# Nanobody variants against fungal small ribosomal subunit protein bS6m

Target, small ribosomal subunit protein bS6m from fungi: MPLYELIGIVRPGKIAEVREIAKTTSTLILNAGGVIRGITNWGTFLLPSPQRRHNAVYHFGHHFIVRFDSSSRTQHAVRRTLGLDPRMIRYSVVKMGSTLDEIKDVAGKAEWAPRPGKI

Starting nanobody binder, numbered sequentially along the chain: DVQLVESGGGLVHPGGSLRLSCAASGRTSSLDIMGWFRQAPGKDREFVAAIILEIELTYYADSVQGRFTISRDNDKNSVYLQMNSLKPEDTAVYYCAADTTVRGPRNEKNYEYWGRGTQVTVSS

In silico complex, binder last:
Amino acid sequence: MPLYELIGIVRPGKIAEVREIAKTTSTLILNAGGVIRGITNWGTFLLPSPQRRHNAVYHFGHHFIVRFDSSSRTQHAVRRTLGLDPRMIRYSVVKMGSTLDEIKDVAGKAEWAPRPGKI
Amino acid sequence: DVQLVESGGGLVHPGGSLRLSCAASGRTSSLDIMGWFRQAPGKDREFVAAIILEIELTYYADSVQGRFTISRDNDKNSVYLQMNSLKPEDTAVYYCAADTTVRGPRNEKNYEYWGRGTQVTVSS
Repeated sequence: MPLYELIGIVRPGKIAEVREIAKTTSTLILNAGGVIRGITNWGTFLLPSPQRRHNAVYHFGHHFIVRFDSSSRTQHAVRRTLGLDPRMIRYSVVKMGSTLDEIKDVAGKAEWAPRPGKI
Repeated sequence: DVQLVESGGGLVHPGGSLRLSCAASGRTSSLDIMGWFRQAPGKDREFVAAIILEIELTYYADSVQGRFTISRDNDKNSVYLQMNSLKPEDTAVYYCAADTTVRGPRNEKNYEYWGRGTQVTVSS
């Protein structure tokens, strides 16, 4: 199974919304027989540029990261689910590798970037 | 490495309550899931509950749903199993388990780290 990294940016203000989205994402992956290597809550910080979503402009977003192994079909289901969620500002999914040799050295506990300062 | 230590077991009357604790030590920052399994005399070990630590997504065996609650400590690598409305069939040795990845949370084969267990006895 290929290894993917999801970076999700959720509208700020309610941590419960981030948890619900992360739970939905994790449930999709696990129900399809996927593996979760790590989930990281980076917290809320300033976006590089303001983002417009559903008639609102966001200057801050709550970032979370999921590293997971899944089929391409499951990864597309995750992207579709996140794309339909009005609480999501933005998301990206990057394929990290697809062969055992490419993914065996990718740690699920890769060192995360320091938490950005709050404004 | 990770070490898991269970506590809080004991003897209790039917309908009573107990709270089990599992304290993780060692390289605990790598853990993604912790859970509870139990084994009654002469039976196979069975799944009880699990929690994905970062997001607190929980799983329960059907036999304990609504009676048991798994939770975590915000400041420690500890998980708790609050066991309410205890029945004689809940009598078992309860084991804490943990892993650095999440795959099939109900499957004991997916957990690398295990405690030595704590006895729970529900009897009149």

All structures and binding outcomes described here were computed, not measured.

## 1. Candidate p.Gly104Ala

Predicted affinity for the target after p.Gly104Ala, in binder CDR3, was reduced. Neither residue made steady target contact, so contacts did not explain the loss. Glycine may have allowed a loop conformation less accessible to alanine. The starting design remained the current lead.

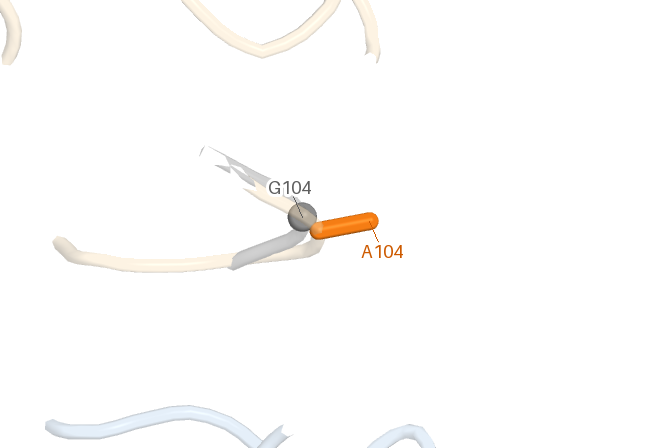
Close-up of p.Gly104Ala, with the old side chain gray and the new one orange; target residues, otherwise blue, are too distant to appear. Only one of the repeated predictions is pictured each time, with dashes for its possible hydrogen bonds; the description keeps to bonds found in a majority of the models.

## 2. Candidate p.Glu112Gln

With p.Glu112Gln, also in CDR3, predicted binding improved. Neither side chain touched the target consistently. The change removed a negative charge while preserving size, so an indirect effect on the loop or on electrostatics was plausible. This candidate became the current lead.

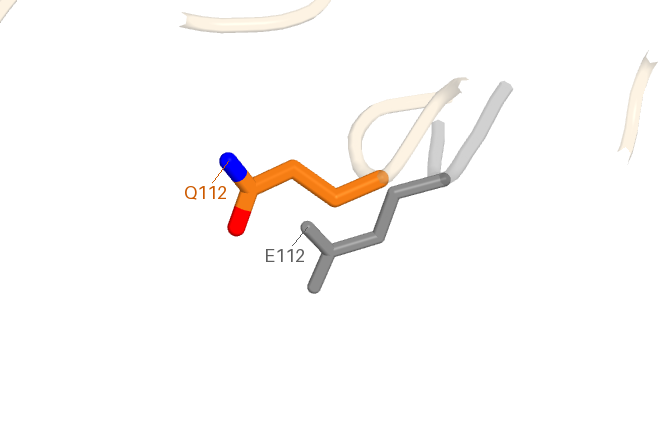
Close-up of p.Glu112Gln, with no target residue near enough to draw.

## 3. Candidate p.Ile55Val

The CDR2 change p.Ile55Val sharply reduced predicted binding. Isoleucine had packed between the target's helical Ala22 and Lys23 and its strand residue Ile39. With valine, one carbon smaller, no reliable complex was obtained, suggesting that this site needed filling closely. The change was dropped.

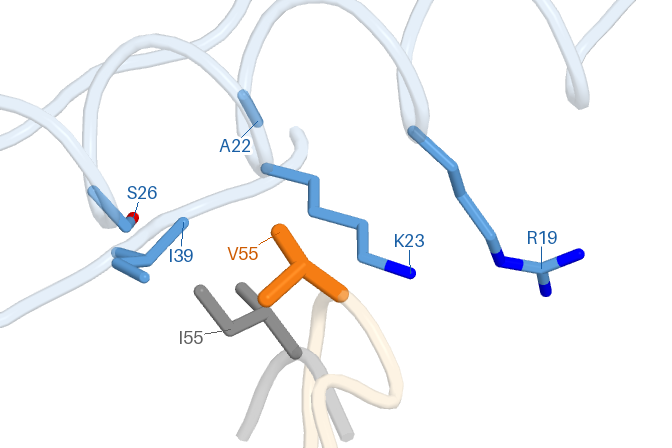
Close-up of p.Ile55Val with target Arg19, Ala22, Lys23, Ser26 and Ile39.

## 4. Candidate p.Arg103Val

Modelled affinity after p.Arg103Val, in CDR3, was far below that of the current lead. Arginine had rested against target Val35, and the variant could not be placed with confidence. Although hydrophobic, valine perhaps lacked the reach of arginine's aliphatic stem; the lost charge may also have mattered.

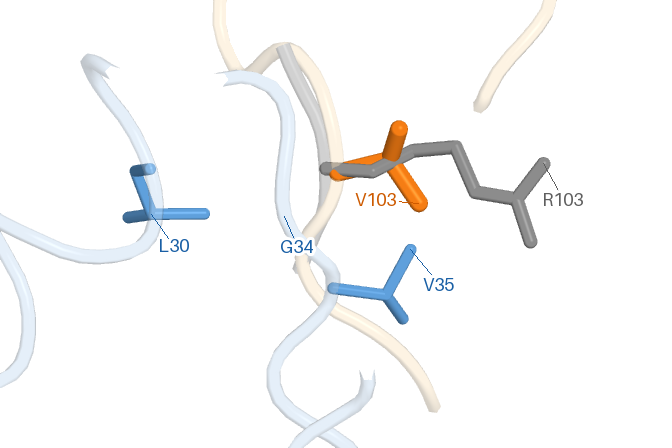
Close-up of p.Arg103Val with target Leu30, Gly34 and Val35.

## 5. Candidate p.Glu54Met

With p.Glu54Met, in CDR2, computed binding weakened greatly. Glutamate had packed against target Ile39 and Trp112. Methionine kept only the Ile39 contact, and the binder shifted on the target. A more hydrophobic side chain apparently could not substitute for glutamate's shape or charge, so glutamate stayed.

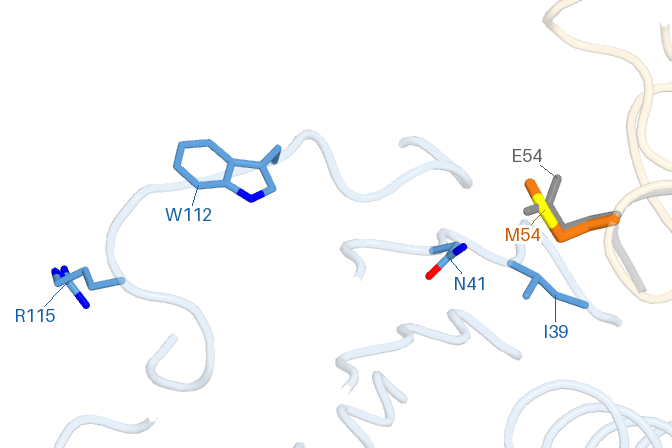
Close-up of p.Glu54Met with target Ile39, Asn41, Trp112 and Arg115.

## 6. Candidate p.Leu57Asp

What p.Leu57Asp did was cut predicted binding severely. In the current lead, this CDR2 leucine only grazed Lys23, Ser26 and Thr27 on the target helix. Aspartate might in principle have paired with the lysine, but no dependable binding mode emerged. Leucine's nonpolar bulk may have mattered more than its light contacts implied.

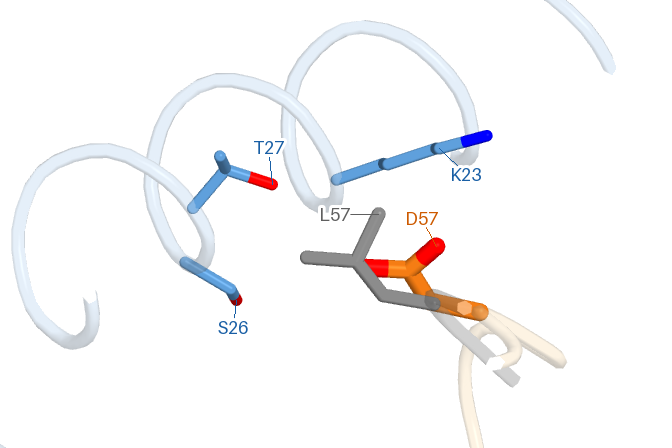
Close-up of p.Leu57Asp with target Lys23, Ser26 and Thr27.

## 7. Candidate p.Tyr59Glu

Expected affinity after p.Tyr59Glu, in CDR2, was greatly reduced. Tyrosine had lightly touched target Leu30, and the glutamate variant had no well-defined position on the target. The ring may have sheltered that leucine or supported neighbouring binder residues, and it was retained.

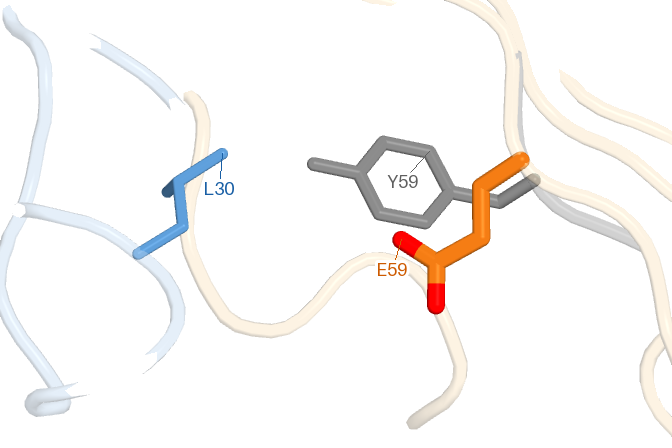
Close-up of p.Tyr59Glu with target Leu30.

## 8. Candidate p.Leu57Thr

With p.Leu57Thr, predicted binding again fell far below that of the current lead. Leucine's light contact with target Lys23, Ser26 and Thr27 gave way to an uncertain complex. Because threonine is neutral, charge alone seemed unlikely to explain the sensitivity of this position.

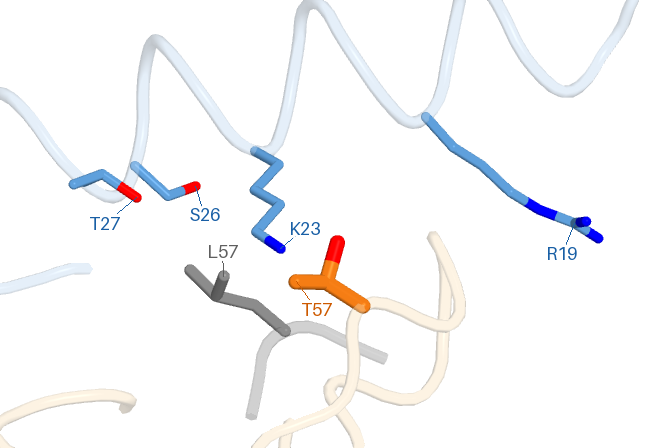
Close-up of p.Leu57Thr with target Arg19, Lys23, Ser26 and Thr27.

## 9. Candidate p.Asp32Trp

The effect of p.Asp32Trp, in CDR1, was a large loss of predicted binding. Aspartate had formed a salt bridge with Lys109 in a target loop, whereas the variant could not be docked reliably. Tryptophan removed the charge and added considerable bulk, and either could have been responsible. Aspartate was kept.

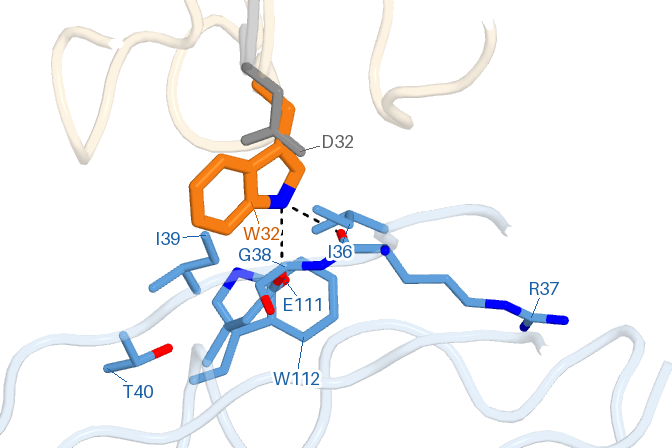
Close-up of p.Asp32Trp with target Ile36, Arg37, Gly38, Ile39, Thr40, Glu111 and Trp112.

## 10. Candidate p.Tyr59Gln

Computed affinity after p.Tyr59Gln was much lower. Tyrosine had brushed target Leu30, but glutamine left the binder's placement unresolved. Since neutral and acidic replacements fared alike, loss of the aromatic ring was the likelier shared cause.

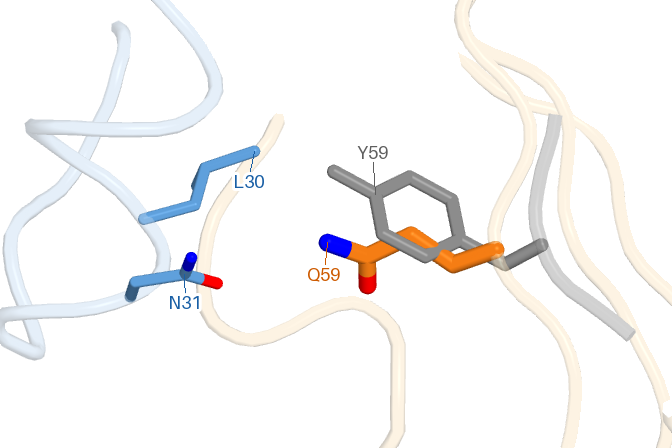
Close-up of p.Tyr59Gln with target Leu30 and Asn31.

## 11. Candidate p.Leu57Gly

With p.Leu57Gly, modelled binding weakened drastically. Glycine removed the side chain that had skimmed target Lys23, Ser26 and Thr27, and no credible complex resulted. Together with aspartate and threonine, this pointed to a need for a sizeable hydrophobic residue, whether to cover the helix or to hold CDR2 in shape.

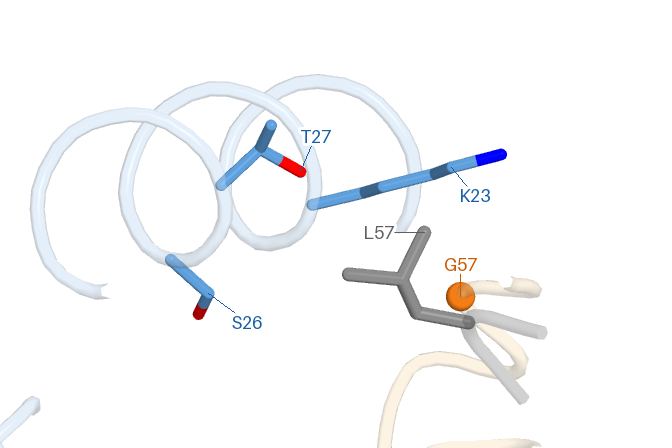
Close-up of p.Leu57Gly with target Lys23, Ser26 and Thr27.

## 12. Candidate p.Val102Tyr

What p.Val102Tyr did was reduce predicted binding steeply. This CDR3 valine had packed against target Leu30 and Ile36, while its backbone hydrogen-bonded to that of Ile36. The variant gave no trustworthy arrangement, perhaps because the ring could not fit with the backbones so close. The current lead stood.

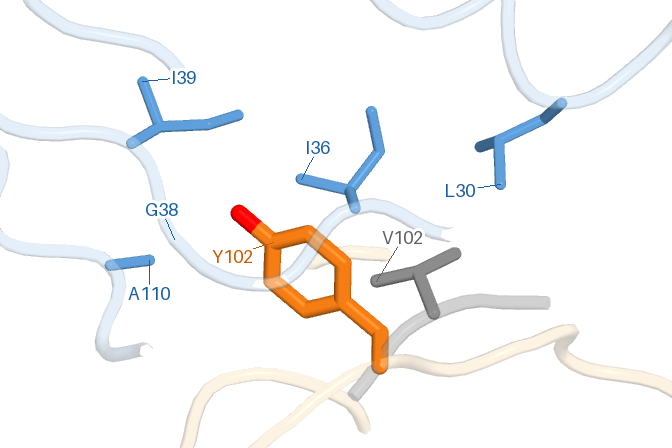
Close-up of p.Val102Tyr with target Leu30, Ile36, Gly38, Ile39 and Ala110.

## 13. Candidate p.Val102Ile

Predicted affinity after p.Val102Ile was essentially unchanged. Isoleucine preserved both the packing against target Leu30 and Ile36 and the backbone hydrogen bond. Like valine, it is aliphatic and beta-branched, which probably suited pairing with a strand. The extra carbon brought no evident advantage, and valine stayed.

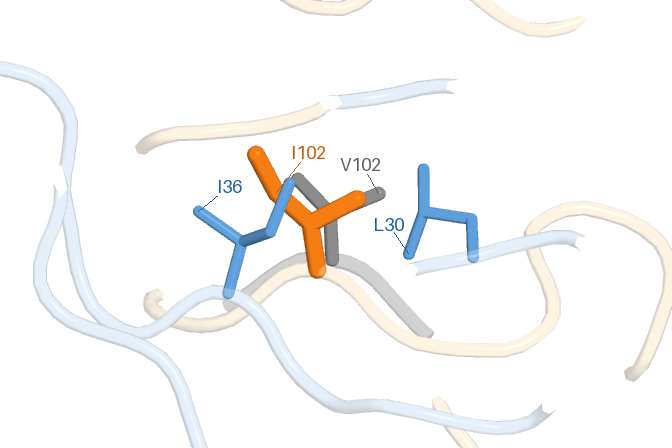
Close-up of p.Val102Ile with target Leu30 and Ile36.

## 14. Candidate p.Ser29Gly

With p.Ser29Gly, in CDR1, expected binding held about steady. Serine had made marginal contact with target Lys118, and glycine made no lasting contact. That peripheral interaction appeared to contribute little. The change was not carried forward.

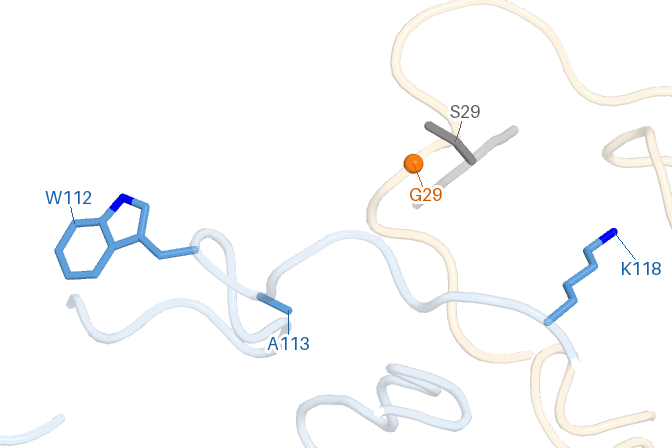
Close-up of p.Ser29Gly with target Trp112, Ala113 and Lys118.

## 15. Candidate p.Ile55Gln

The result of p.Ile55Gln was far weaker predicted binding. Isoleucine had nestled against target Ala22, Lys23 and Ile39, whereas the glutamine variant could not be confidently positioned. A polar amide was probably ill suited to this largely nonpolar site. Taken with valine, the result suggested that both size and hydrophobicity counted.

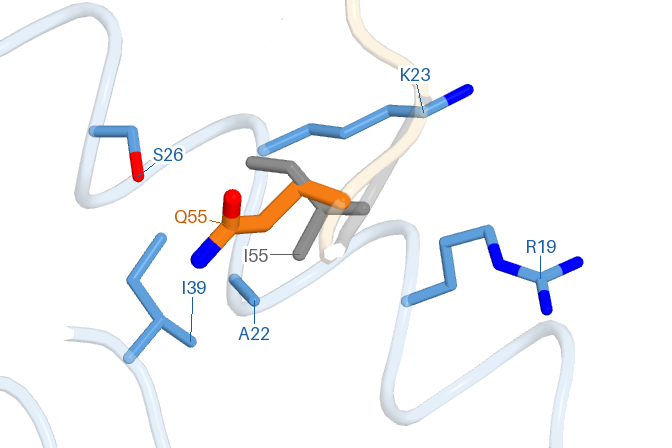
Close-up of p.Ile55Gln, laid onto the earlier design's pose, with target Arg19, Ala22, Lys23, Ser26 and Ile39.

## 16. Candidate p.Glu54Arg

Modelled affinity after p.Glu54Arg was greatly reduced. Where glutamate had packed against target Ile39 and Trp112, arginine only grazed Ile39. As with methionine, both the negative charge and the Trp112 contact were lost, so their contributions could not be separated. The current lead was unchanged.

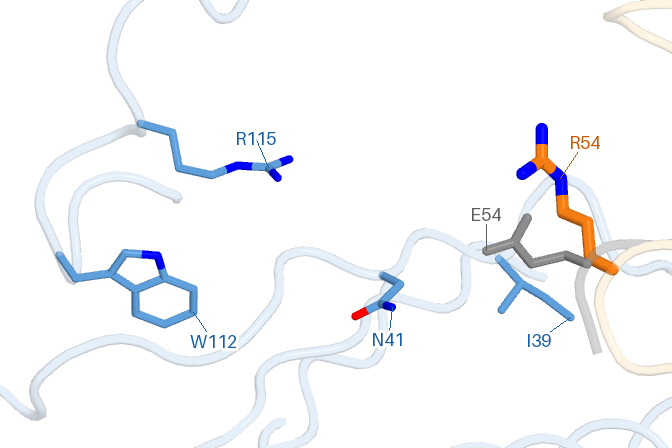
Close-up of p.Glu54Arg with target Ile39, Asn41, Trp112 and Arg115.

## 17. Candidate p.Thr101Tyr

With p.Thr101Tyr, in CDR3, predicted binding improved. Threonine had only brushed target Val35 and Ile36, whereas tyrosine packed against Val35 and Arg37. Its broad ring probably covered the strand surface more fully. Binder Ser29 also gained a hydrogen bond, involving backbone, to target Lys109. This candidate, which retained p.Glu112Gln, became the current lead.

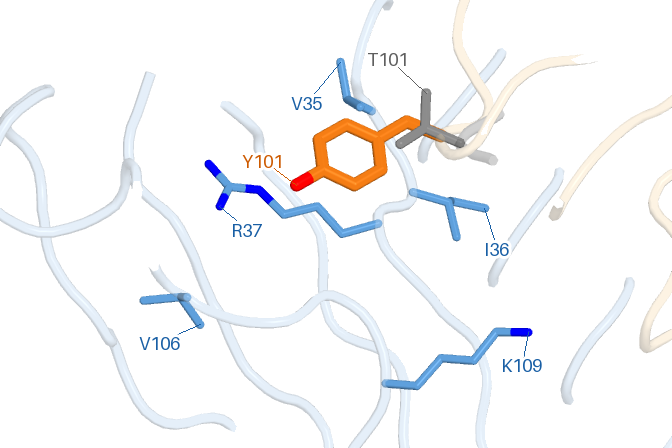
Close-up of p.Thr101Tyr with target Val35, Ile36, Arg37, Val106 and Lys109.

## 18. Candidate p.Asp99Ser

What p.Asp99Ser did was boost predicted binding. Neither residue at this CDR3 position contacted the target steadily. Elsewhere, binder Ser29 lost its hydrogen bond to target Lys109, and binder Tyr101 no longer packed against target Arg37. Contacts therefore did not explain the gain, which may have reflected altered loop conformation or charge. The change was kept.

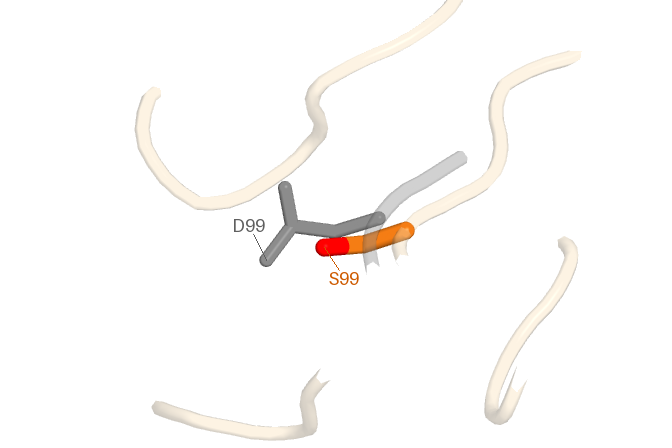
Close-up of p.Asp99Ser, with no target residue near enough to draw.

## Final design and target preferences

Candidate 18 was the best overall, combining p.Asp99Ser, p.Thr101Tyr and p.Glu112Gln. Its predicted binding was far better than that of the starting design, and its interface was modelled with confidence.

Final binder sequence: DVQLVESGGGLVHPGGSLRLSCAASGRTSSLDIMGWFRQAPGKDREFVAAIILEIELTYYADSVQGRFTISRDNDKNSVYLQMNSLKPEDTAVYYCAASTYVRGPRNEKNYQYWGRGTQVTVSS

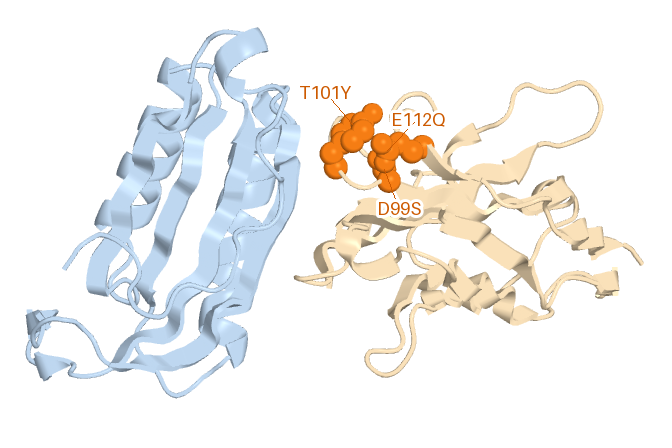
The whole final complex, with the target pale blue, the binder pale orange and side chains differing from the start as orange spheres.

The predictions favored a binder that covered the target's helix and adjacent strand with closely fitted, largely nonpolar contacts. In CDR2, they favored Ile55 against target Ala22, Lys23 and Ile39, Leu57 against target Lys23, and Glu54 against target Ile39, with aromatic Tyr59 retained. In CDR3, they favored Tyr101 and the long Arg103 side chain against target Val35. Between these, valine or isoleucine at binder position 102 packed against target Leu30 and hydrogen-bonded to the backbone of target Ile36. In CDR1, Asp32 supplied a salt bridge to target Lys109.

The predictions disfavored smaller or polar residues at binder positions 55 and 57, loss of the ring at 59, tyrosine at 102, valine at 103 and alanine at 104. Even lightly contacting residues could be hard to replace. Neutral residues were preferred to acids at binder positions 99 and 112, which made no steady target contact, but the predictions favored keeping the interface acids Asp32 and Glu54.